# Nanobody design against a copper-binding protein from Ramlibacter

Target sequence: MAAAFQVQVDAHALTLPVESQGAIQVAQATPPFVNAEVTEVDESAGLVTLQHEDIPNLNMPAMVMPFEVADKKMLQGLKAGDRIRAQFDTVDGKMLLIRLERAR

Starting nanobody, numbered sequentially along the chain: QVQLQESGGGLVQPGGSLRLSCAASGFRFRIIFAGWFRQAPGKEREFVAASLVRRNIPNYADSVKGRFTISTDNAKNTVYLQMNSLNSGDTAVYYCAAHILERDPELGDEFTWYWGQGTQVTVSS

Predicted starting complex, target first:
Amino acid sequence: MAAAFQVQVDAHALTLPVESQGAIQVAQATPPFVNAEVTEVDESAGLVTLQHEDIPNLNMPAMVMPFEVADKKMLQGLKAGDRIRAQFDTVDGKMLLIRLERAR
Amino acid sequence: QVQLQESGGGLVQPGGSLRLSCAASGFRFRIIFAGWFRQAPGKEREFVAASLVRRNIPNYADSVKGRFTISTDNAKNTVYLQMNSLNSGDTAVYYCAAHILERDPELGDEFTWYWGQGTQVTVSS
């Protein structure tokens, strides 16, 4: 299960409707885009090392670390020094870069 | 299947020092990135320090810069956190985490985050 989410348990004592007798539904949040600069690309391994800003949905502050990408084709043409916007998510226990866009 | 084992936690007086160790063990693996996170009671887990192991590039949370030093011993597959000038705000369970490359002849290379079970650090007078 690779859901990134903001879970807000009913803080104002909302009475649950009868039809919610199953599991509480959690709204799935879209991961935010995070600014980053590429420091290294290993296209064959599907890894990119990023100097990235805070990644709120992973509770990870700005740092330099490697990420596995969801699809190796995402790294085509990417090189050190490139500025990107990226989305990250946890998929099957892996912290993945799931989308990237070149910044202008 | 890699295992991370933390050690070195304990009780220490304010101003004191501790050295945490995180030893990785397993079959056909390499540590790509390793670091330390901590969680105090009632708080979210927060980043402390990390290293991009191959390049020995350290990163620190602002709250620990100048007091904590991360280092690695690649021959022992072990990551260390030297903690100096400890204060009550450093009291937490400290977790080792690592981004590990595992080589599987049938499945190919796998990159996985592993977490240790944590070691308690308590700073009190």

All structures and outcomes here are a model's predictions of the interface, not laboratory measurements.

## 1. I32R

The change I32R, in the nanobody's CDR1, is predicted to weaken binding. Neither the starting design nor this mutant settles into a reliable pose, so contacts cannot explain the difference. The starting design remains the parent sequence, on which the next mutant is built.

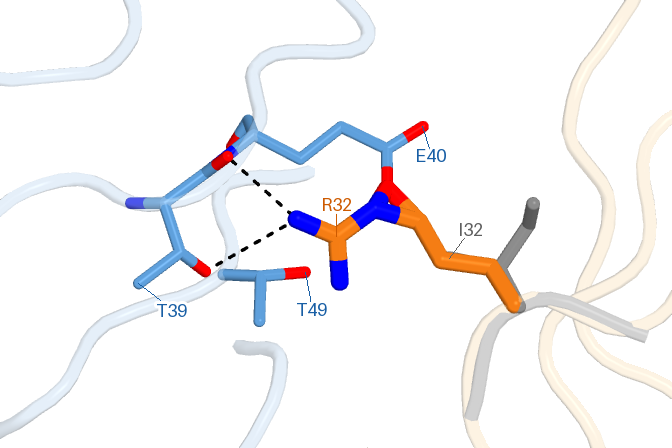
I32R near target T39, E40 and T49, with the old binder overlaid on the new pose; close-ups show old side chains in gray, new ones in orange and target residues in blue. In every panel, a dashed line is a polar contact in that particular model; the discussion ignores those that don't recur across predictions.

## 2. E110K and F111G

With E110K and F111G in CDR3, predicted binding is much stronger, and this mutant becomes the parent sequence. A defined pose now appears, in which K110 grazes target A45 and G111 lies lightly against target A45, L47 and E68. Removing the phenyl ring may let the loop approach the surface, and reversing the charge may suit a face bearing several acidic residues. Because the changes come together, neither can be credited alone.

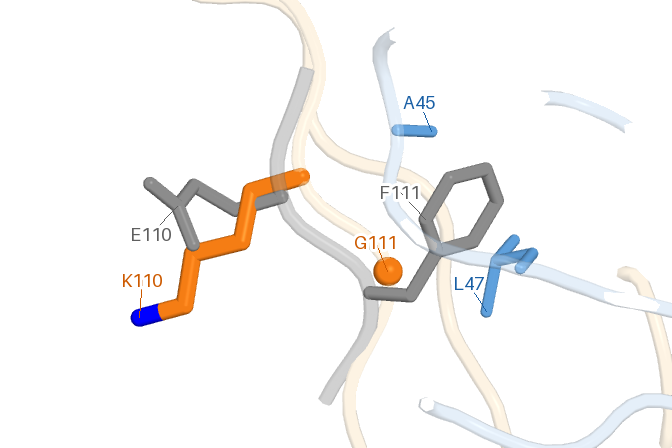
E110K and F111G beside target A45 and L47, with the old binder overlaid on the new pose.

## 3. I32R and T112H

Combining I32R in CDR1 with T112H in CDR3 gives a mutant predicted to bind much more weakly. R32 trades packing on target P66 for a salt bridge to target E40. T112 hydrogen-bonds to target E68 and K94, whereas H112 finds no steady partner. The pose shifts, bringing framework R45 and F47 to target G93 and L58 while binder L52 and H99 lose contacts along target V64 to F67. The new bonds apparently do not repay these losses.

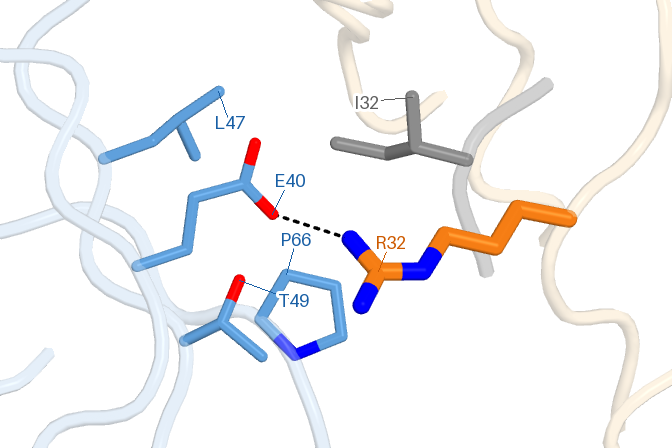
I32R among target E40, L47, T49 and P66.

## 4. G108P

The CDR3 mutant G108P is predicted to bind more weakly. Neither glycine nor proline touches the target consistently, and framework E44 even gains a hydrogen bond to target N59, so the contacts leave the result unexplained. Proline may restrict a backbone shape that the loop needs.

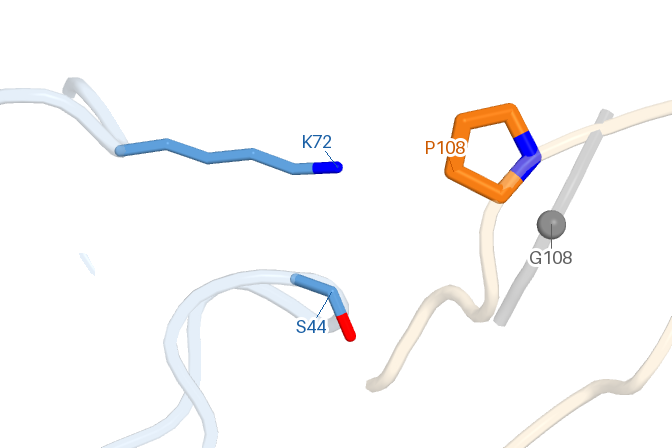
G108P near target S44 and K72.

## 5. N59L

Changing the nanobody's N59 to leucine in CDR2, N59L, makes predicted binding much weaker. The asparagine packs against target M63, while the leucine meets target P66 in a different pose. Leucine might seem a natural partner for methionine, but the greasier side chain appears to favor another docking arrangement.

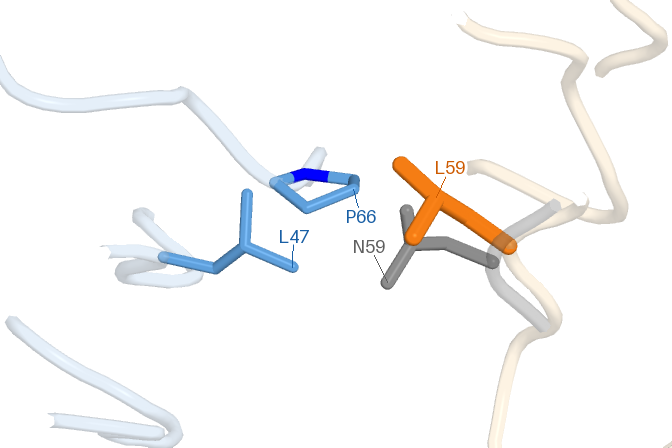
N59L with target L47 and P66, the old binder overlaid on the new pose.

## 6. L52I and K110L

The mutant carrying L52I in CDR2 and K110L in CDR3 is predicted to bind far more weakly. In the parent sequence, L52 rests on target V64 and K110 brushes target A45; the mutant has no dependable pose. Isoleucine branches closer to the backbone than leucine and may fit poorly, while K110L removes a charge. Either could be responsible.

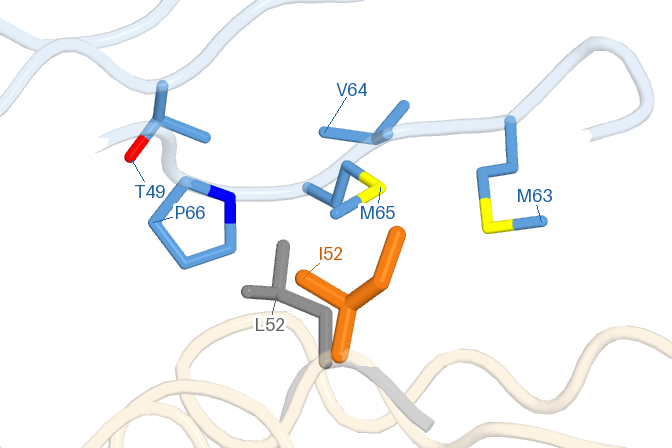
L52I, overlaid on the parent's pose, near target T49, M63, V64, M65 and P66.

## 7. F33D

Predicted binding is much weaker with F33D in CDR1. F33 lies on a nonpolar patch formed by target M63, M65 and P66. D33 leaves that patch as the nanobody adopts another pose, and only skims target M95. Burying a carboxylate among methionines is costly, which offers a likely explanation.

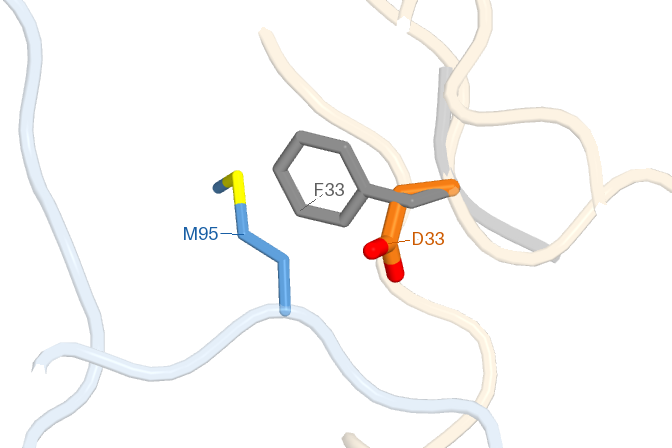
F33D and target M95, with the old binder overlaid on the new pose.

## 8. G111A and T112Q

Together, the CDR3 changes G111A and T112Q greatly weaken predicted binding. A111 packs on target L47, which glycine only grazes, but Q112 gives up the threonine's hydrogen bonds to target E68 and K94 and scarcely reaches E68. Binder F47, H99 and W113 also lose contacts with target M60, P66 and K94, respectively. Extra bulk at either position may push the loop out of place.

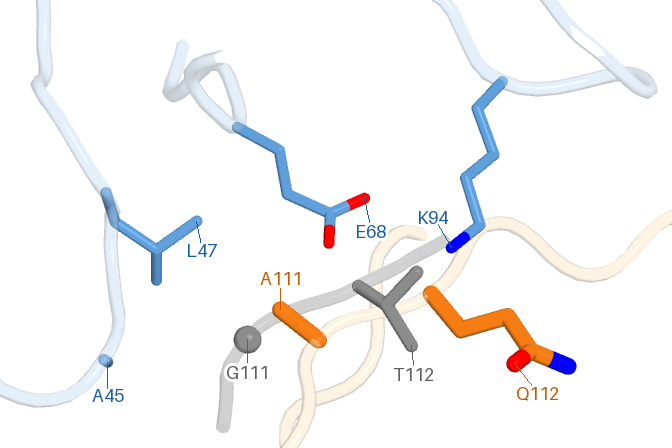
G111A and T112Q with target A45, L47, E68 and K94.

## 9. T112I

With T112I alone in CDR3, the nanobody is predicted to bind much more weakly, and its pose becomes uncertain. Isoleucine keeps threonine's branched shape but is larger and lacks the hydroxyl, so it offers no side-chain hydrogen bond to target E68 or K94. This single change suggests that a small polar group here helps anchor the loop.

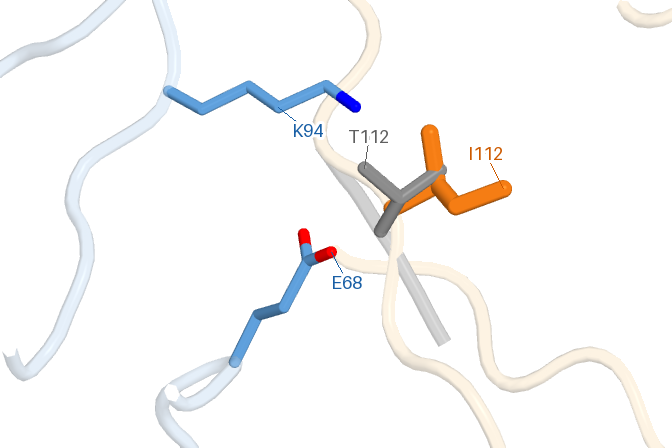
T112I, overlaid on the parent's pose, beside target E68 and K94.

## 10. D109W and W113Y

For D109W with W113Y, both in CDR3, predicted binding is far weaker. In the parent sequence, D109 packs on target A45, while W113 lies against target M65, K94 and M95 and hydrogen-bonds to the M95 backbone. The mutant cannot be placed with confidence. Tyrosine may cover too little of the methionine surface, or tryptophan may crowd A45; the pair does not distinguish these possibilities.

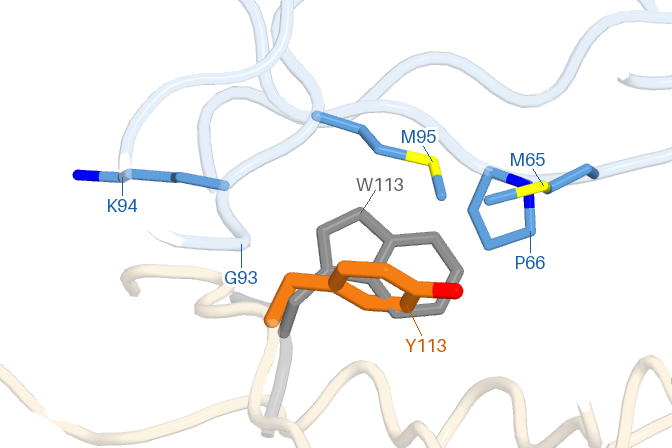
W113Y with target M65, P66, G93, K94 and M95.

## 11. F33A

The CDR1 mutant F33A is predicted to bind much more tightly and becomes the parent sequence. Alanine keeps the contact with target P66 but gives up M63 and M65. Binder W113 gains a hydrogen bond to the target P66 backbone, W115 reaches target M95, and T112 packs on target E68. Binder F47 no longer packs on target M60, nor H99 on E68, and T112 releases target K94.

Removing the ring probably lets CDR3 settle more closely. It also suggests that F33D suffers from its charge more than from its smaller size.

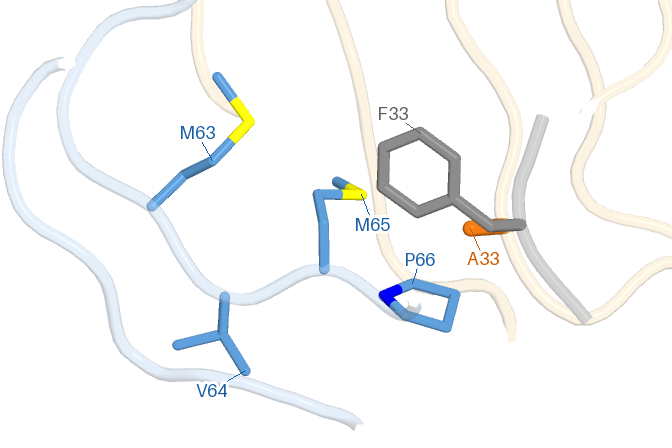
F33A facing target M63, V64, M65 and P66.

## 12. I32R

On the new parent sequence, I32R in CDR1 gives weaker predicted binding. Like isoleucine, the arginine packs on target P66, and it adds a salt bridge to target E40 and a hydrogen bond to target T49. However, binder H99 loses its contacts with target P66 and F67, and D109 lifts off target A45. The long side chain seems to make its bonds at the expense of how CDR3 sits.

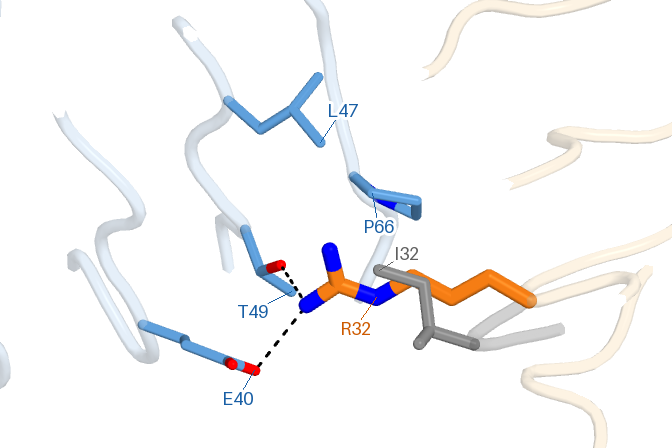
I32R with target E40, L47, T49 and P66.

## 13. I32R and T112H

Pairing I32R with T112H, now in the presence of A33, yields a mutant predicted to bind more weakly. R32 again engages target E40, T49 and P66, and binder H99 and D109 lose the same contacts. H112 keeps the hydrogen bond to target E68 but not the threonine's packing. Since I32R alone behaves similarly, the arginine may account for much of the decline.

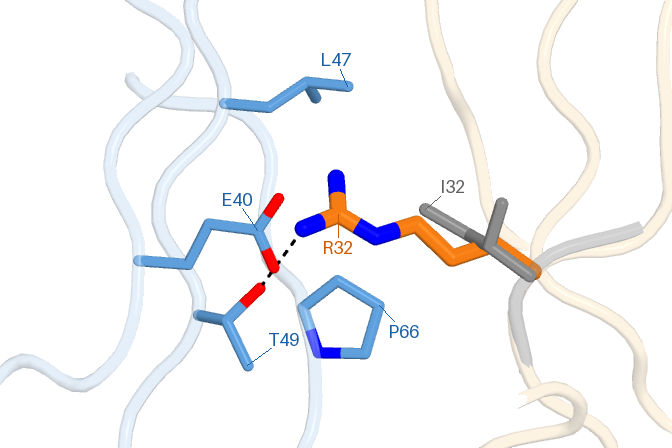
I32R in the double mutant, with target E40, L47, T49 and P66.

## 14. I100V

The CDR3 change I100V leaves predicted binding about the same, and the parent sequence is kept. Neither residue makes lasting contact with the target, so trimming a methyl group while preserving the branched, nonpolar character plausibly matters little.

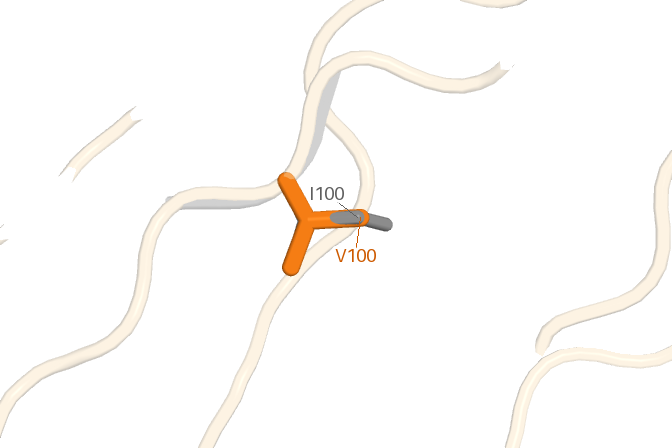
I100V, with no target residue close enough to be drawn.

## 15. L52W

With L52W in CDR2, predicted binding is much weaker. Leucine packs on target V64; tryptophan keeps that contact and extends to target T39, E40 and T49, while binder R54 also meets E40. The contact gains do not explain the outcome, although the large ring may sit poorly against these polar residues. A broader footprint need not be a better fit.

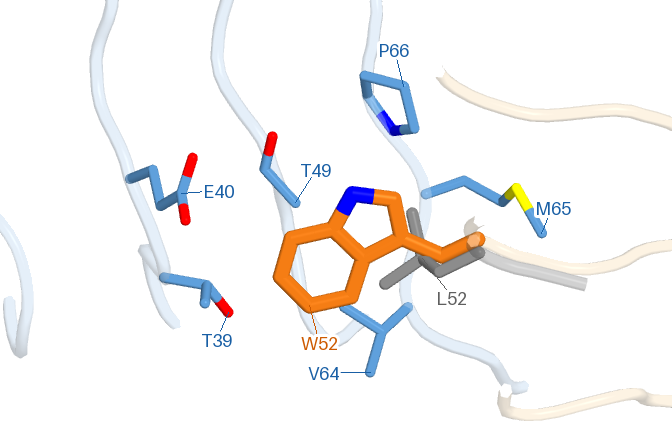
L52W with target T39, E40, T49, V64, M65 and P66.

## 16. N59G

The CDR2 mutant N59G is predicted to bind far more weakly. Glycine hardly reaches target M63, on which the asparagine packs. Framework F37 moves from target M60 to M95, framework R45 loses its backbone hydrogen bond to target N59, and binder H99 loses its bond to the target P66 backbone. Taken with N59L, this suggests that both the size and the polarity of asparagine help position the nanobody.

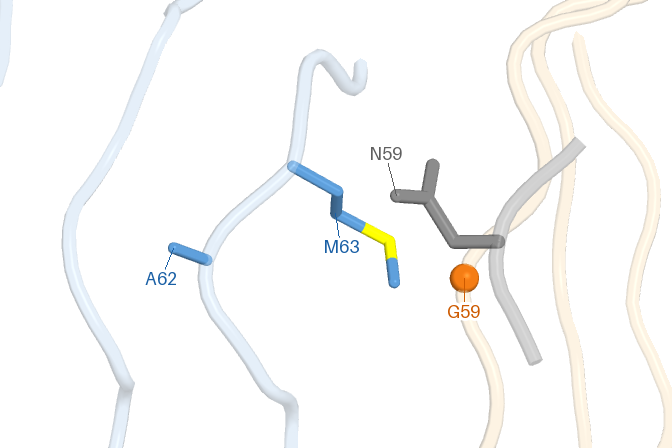
The nanobody's N59G beside target A62 and M63.

## 17. L101K and T112N

When L101K and T112N are introduced into CDR3, predicted binding becomes much weaker. L101 only brushes target D42 and A45, whereas K101 forms a salt bridge with D42. N112 abandons the threonine's hydrogen bond and packing with target E68 and rests on target K94 instead. Binder F37 also leaves target M60, and H99 leaves target P66 and F67. Losing the E68 anchor would fit the T112I result, but the lysine may contribute too.

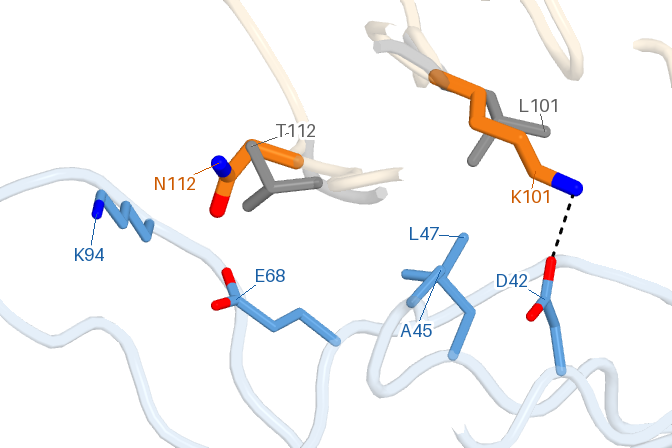
L101K and T112N with target D42, A45, L47, E68 and K94.

## 18. H99A

The CDR3 mutant H99A is predicted to bind more tightly and replaces the parent sequence. Histidine packs on target L47, P66 and F67 and hydrogen-bonds to the P66 backbone; alanine just grazes P66. Binder W113 now packs on that proline, framework E44 hydrogen-bonds to target N59, and binder K110 is no longer close to the like charge of target K94. T112 and W115 lose packing on target E68 and M95, respectively.

As with F33A, a smaller side chain may let its neighbors fit better. The H99 contacts lost in earlier mutants were therefore probably signs of a displaced loop, and not essential in themselves.

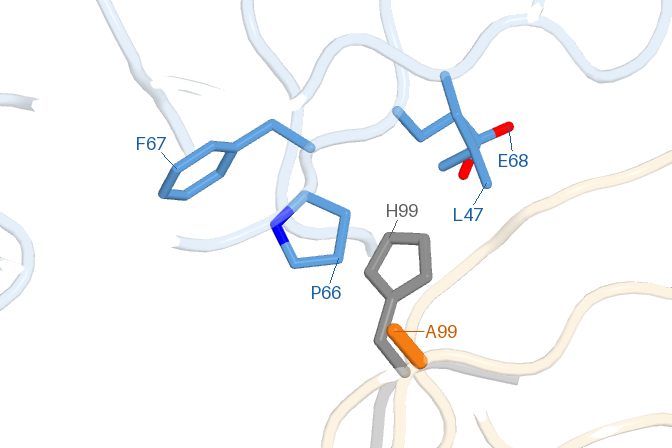
H99A near target L47, P66, F67 and E68.

## What the target wants from a binder

The best design carries F33A, H99A, E110K and F111G. It has a confidently modelled interface and is predicted to bind much more tightly than the starting nanobody.

Final sequence: QVQLQESGGGLVQPGGSLRLSCAASGFRFRIIAAGWFRQAPGKEREFVAASLVRRNIPNYADSVKGRFTISTDNAKNTVYLQMNSLNSGDTAVYYCAAAILERDPELGDKGTWYWGQGTQVTVSS

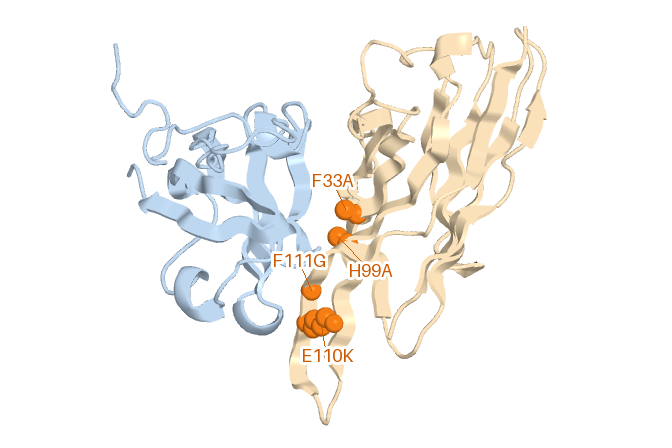
The final complex, with the target in pale blue, the nanobody in pale orange and side chains that differ from the start as orange spheres.

The predictions favor close, largely nonpolar packing along target M60 to P66. Binder I32, A33 and L52 gather around P66, A50 meets M65, and the nanobody's N59 rests on M63. W113 spans target M65, P66 and M95 and hydrogen-bonds to the P66 backbone. The framework participates too: F37 covers target M60, F47 covers P61 and M63, and E44 and the R45 backbone hydrogen-bond to target N59.

Polar CDR3 contacts secure the adjoining surface. Binder R103 forms a salt bridge with target D42, D109 hydrogen-bonds to target S44 and, through backbone, K72, and G111 bonds backbone to backbone with target A45. T112 hydrogen-bonds to target E68.

The favored binder has alanine at 33 and 99, isoleucine at 32, leucine at 52, asparagine at 59, glycine at 108 and a small hydroxyl-bearing side chain at 112. K110 and G111 are supported as a pair, while position 100 tolerates valine. The predictions argue against negative charge at 33, a large ring at 52, proline at 108, and salt bridges to target E40 or D42 that come with a displaced CDR3. Above all, they favor side chains that leave room for the whole loop to settle against the target.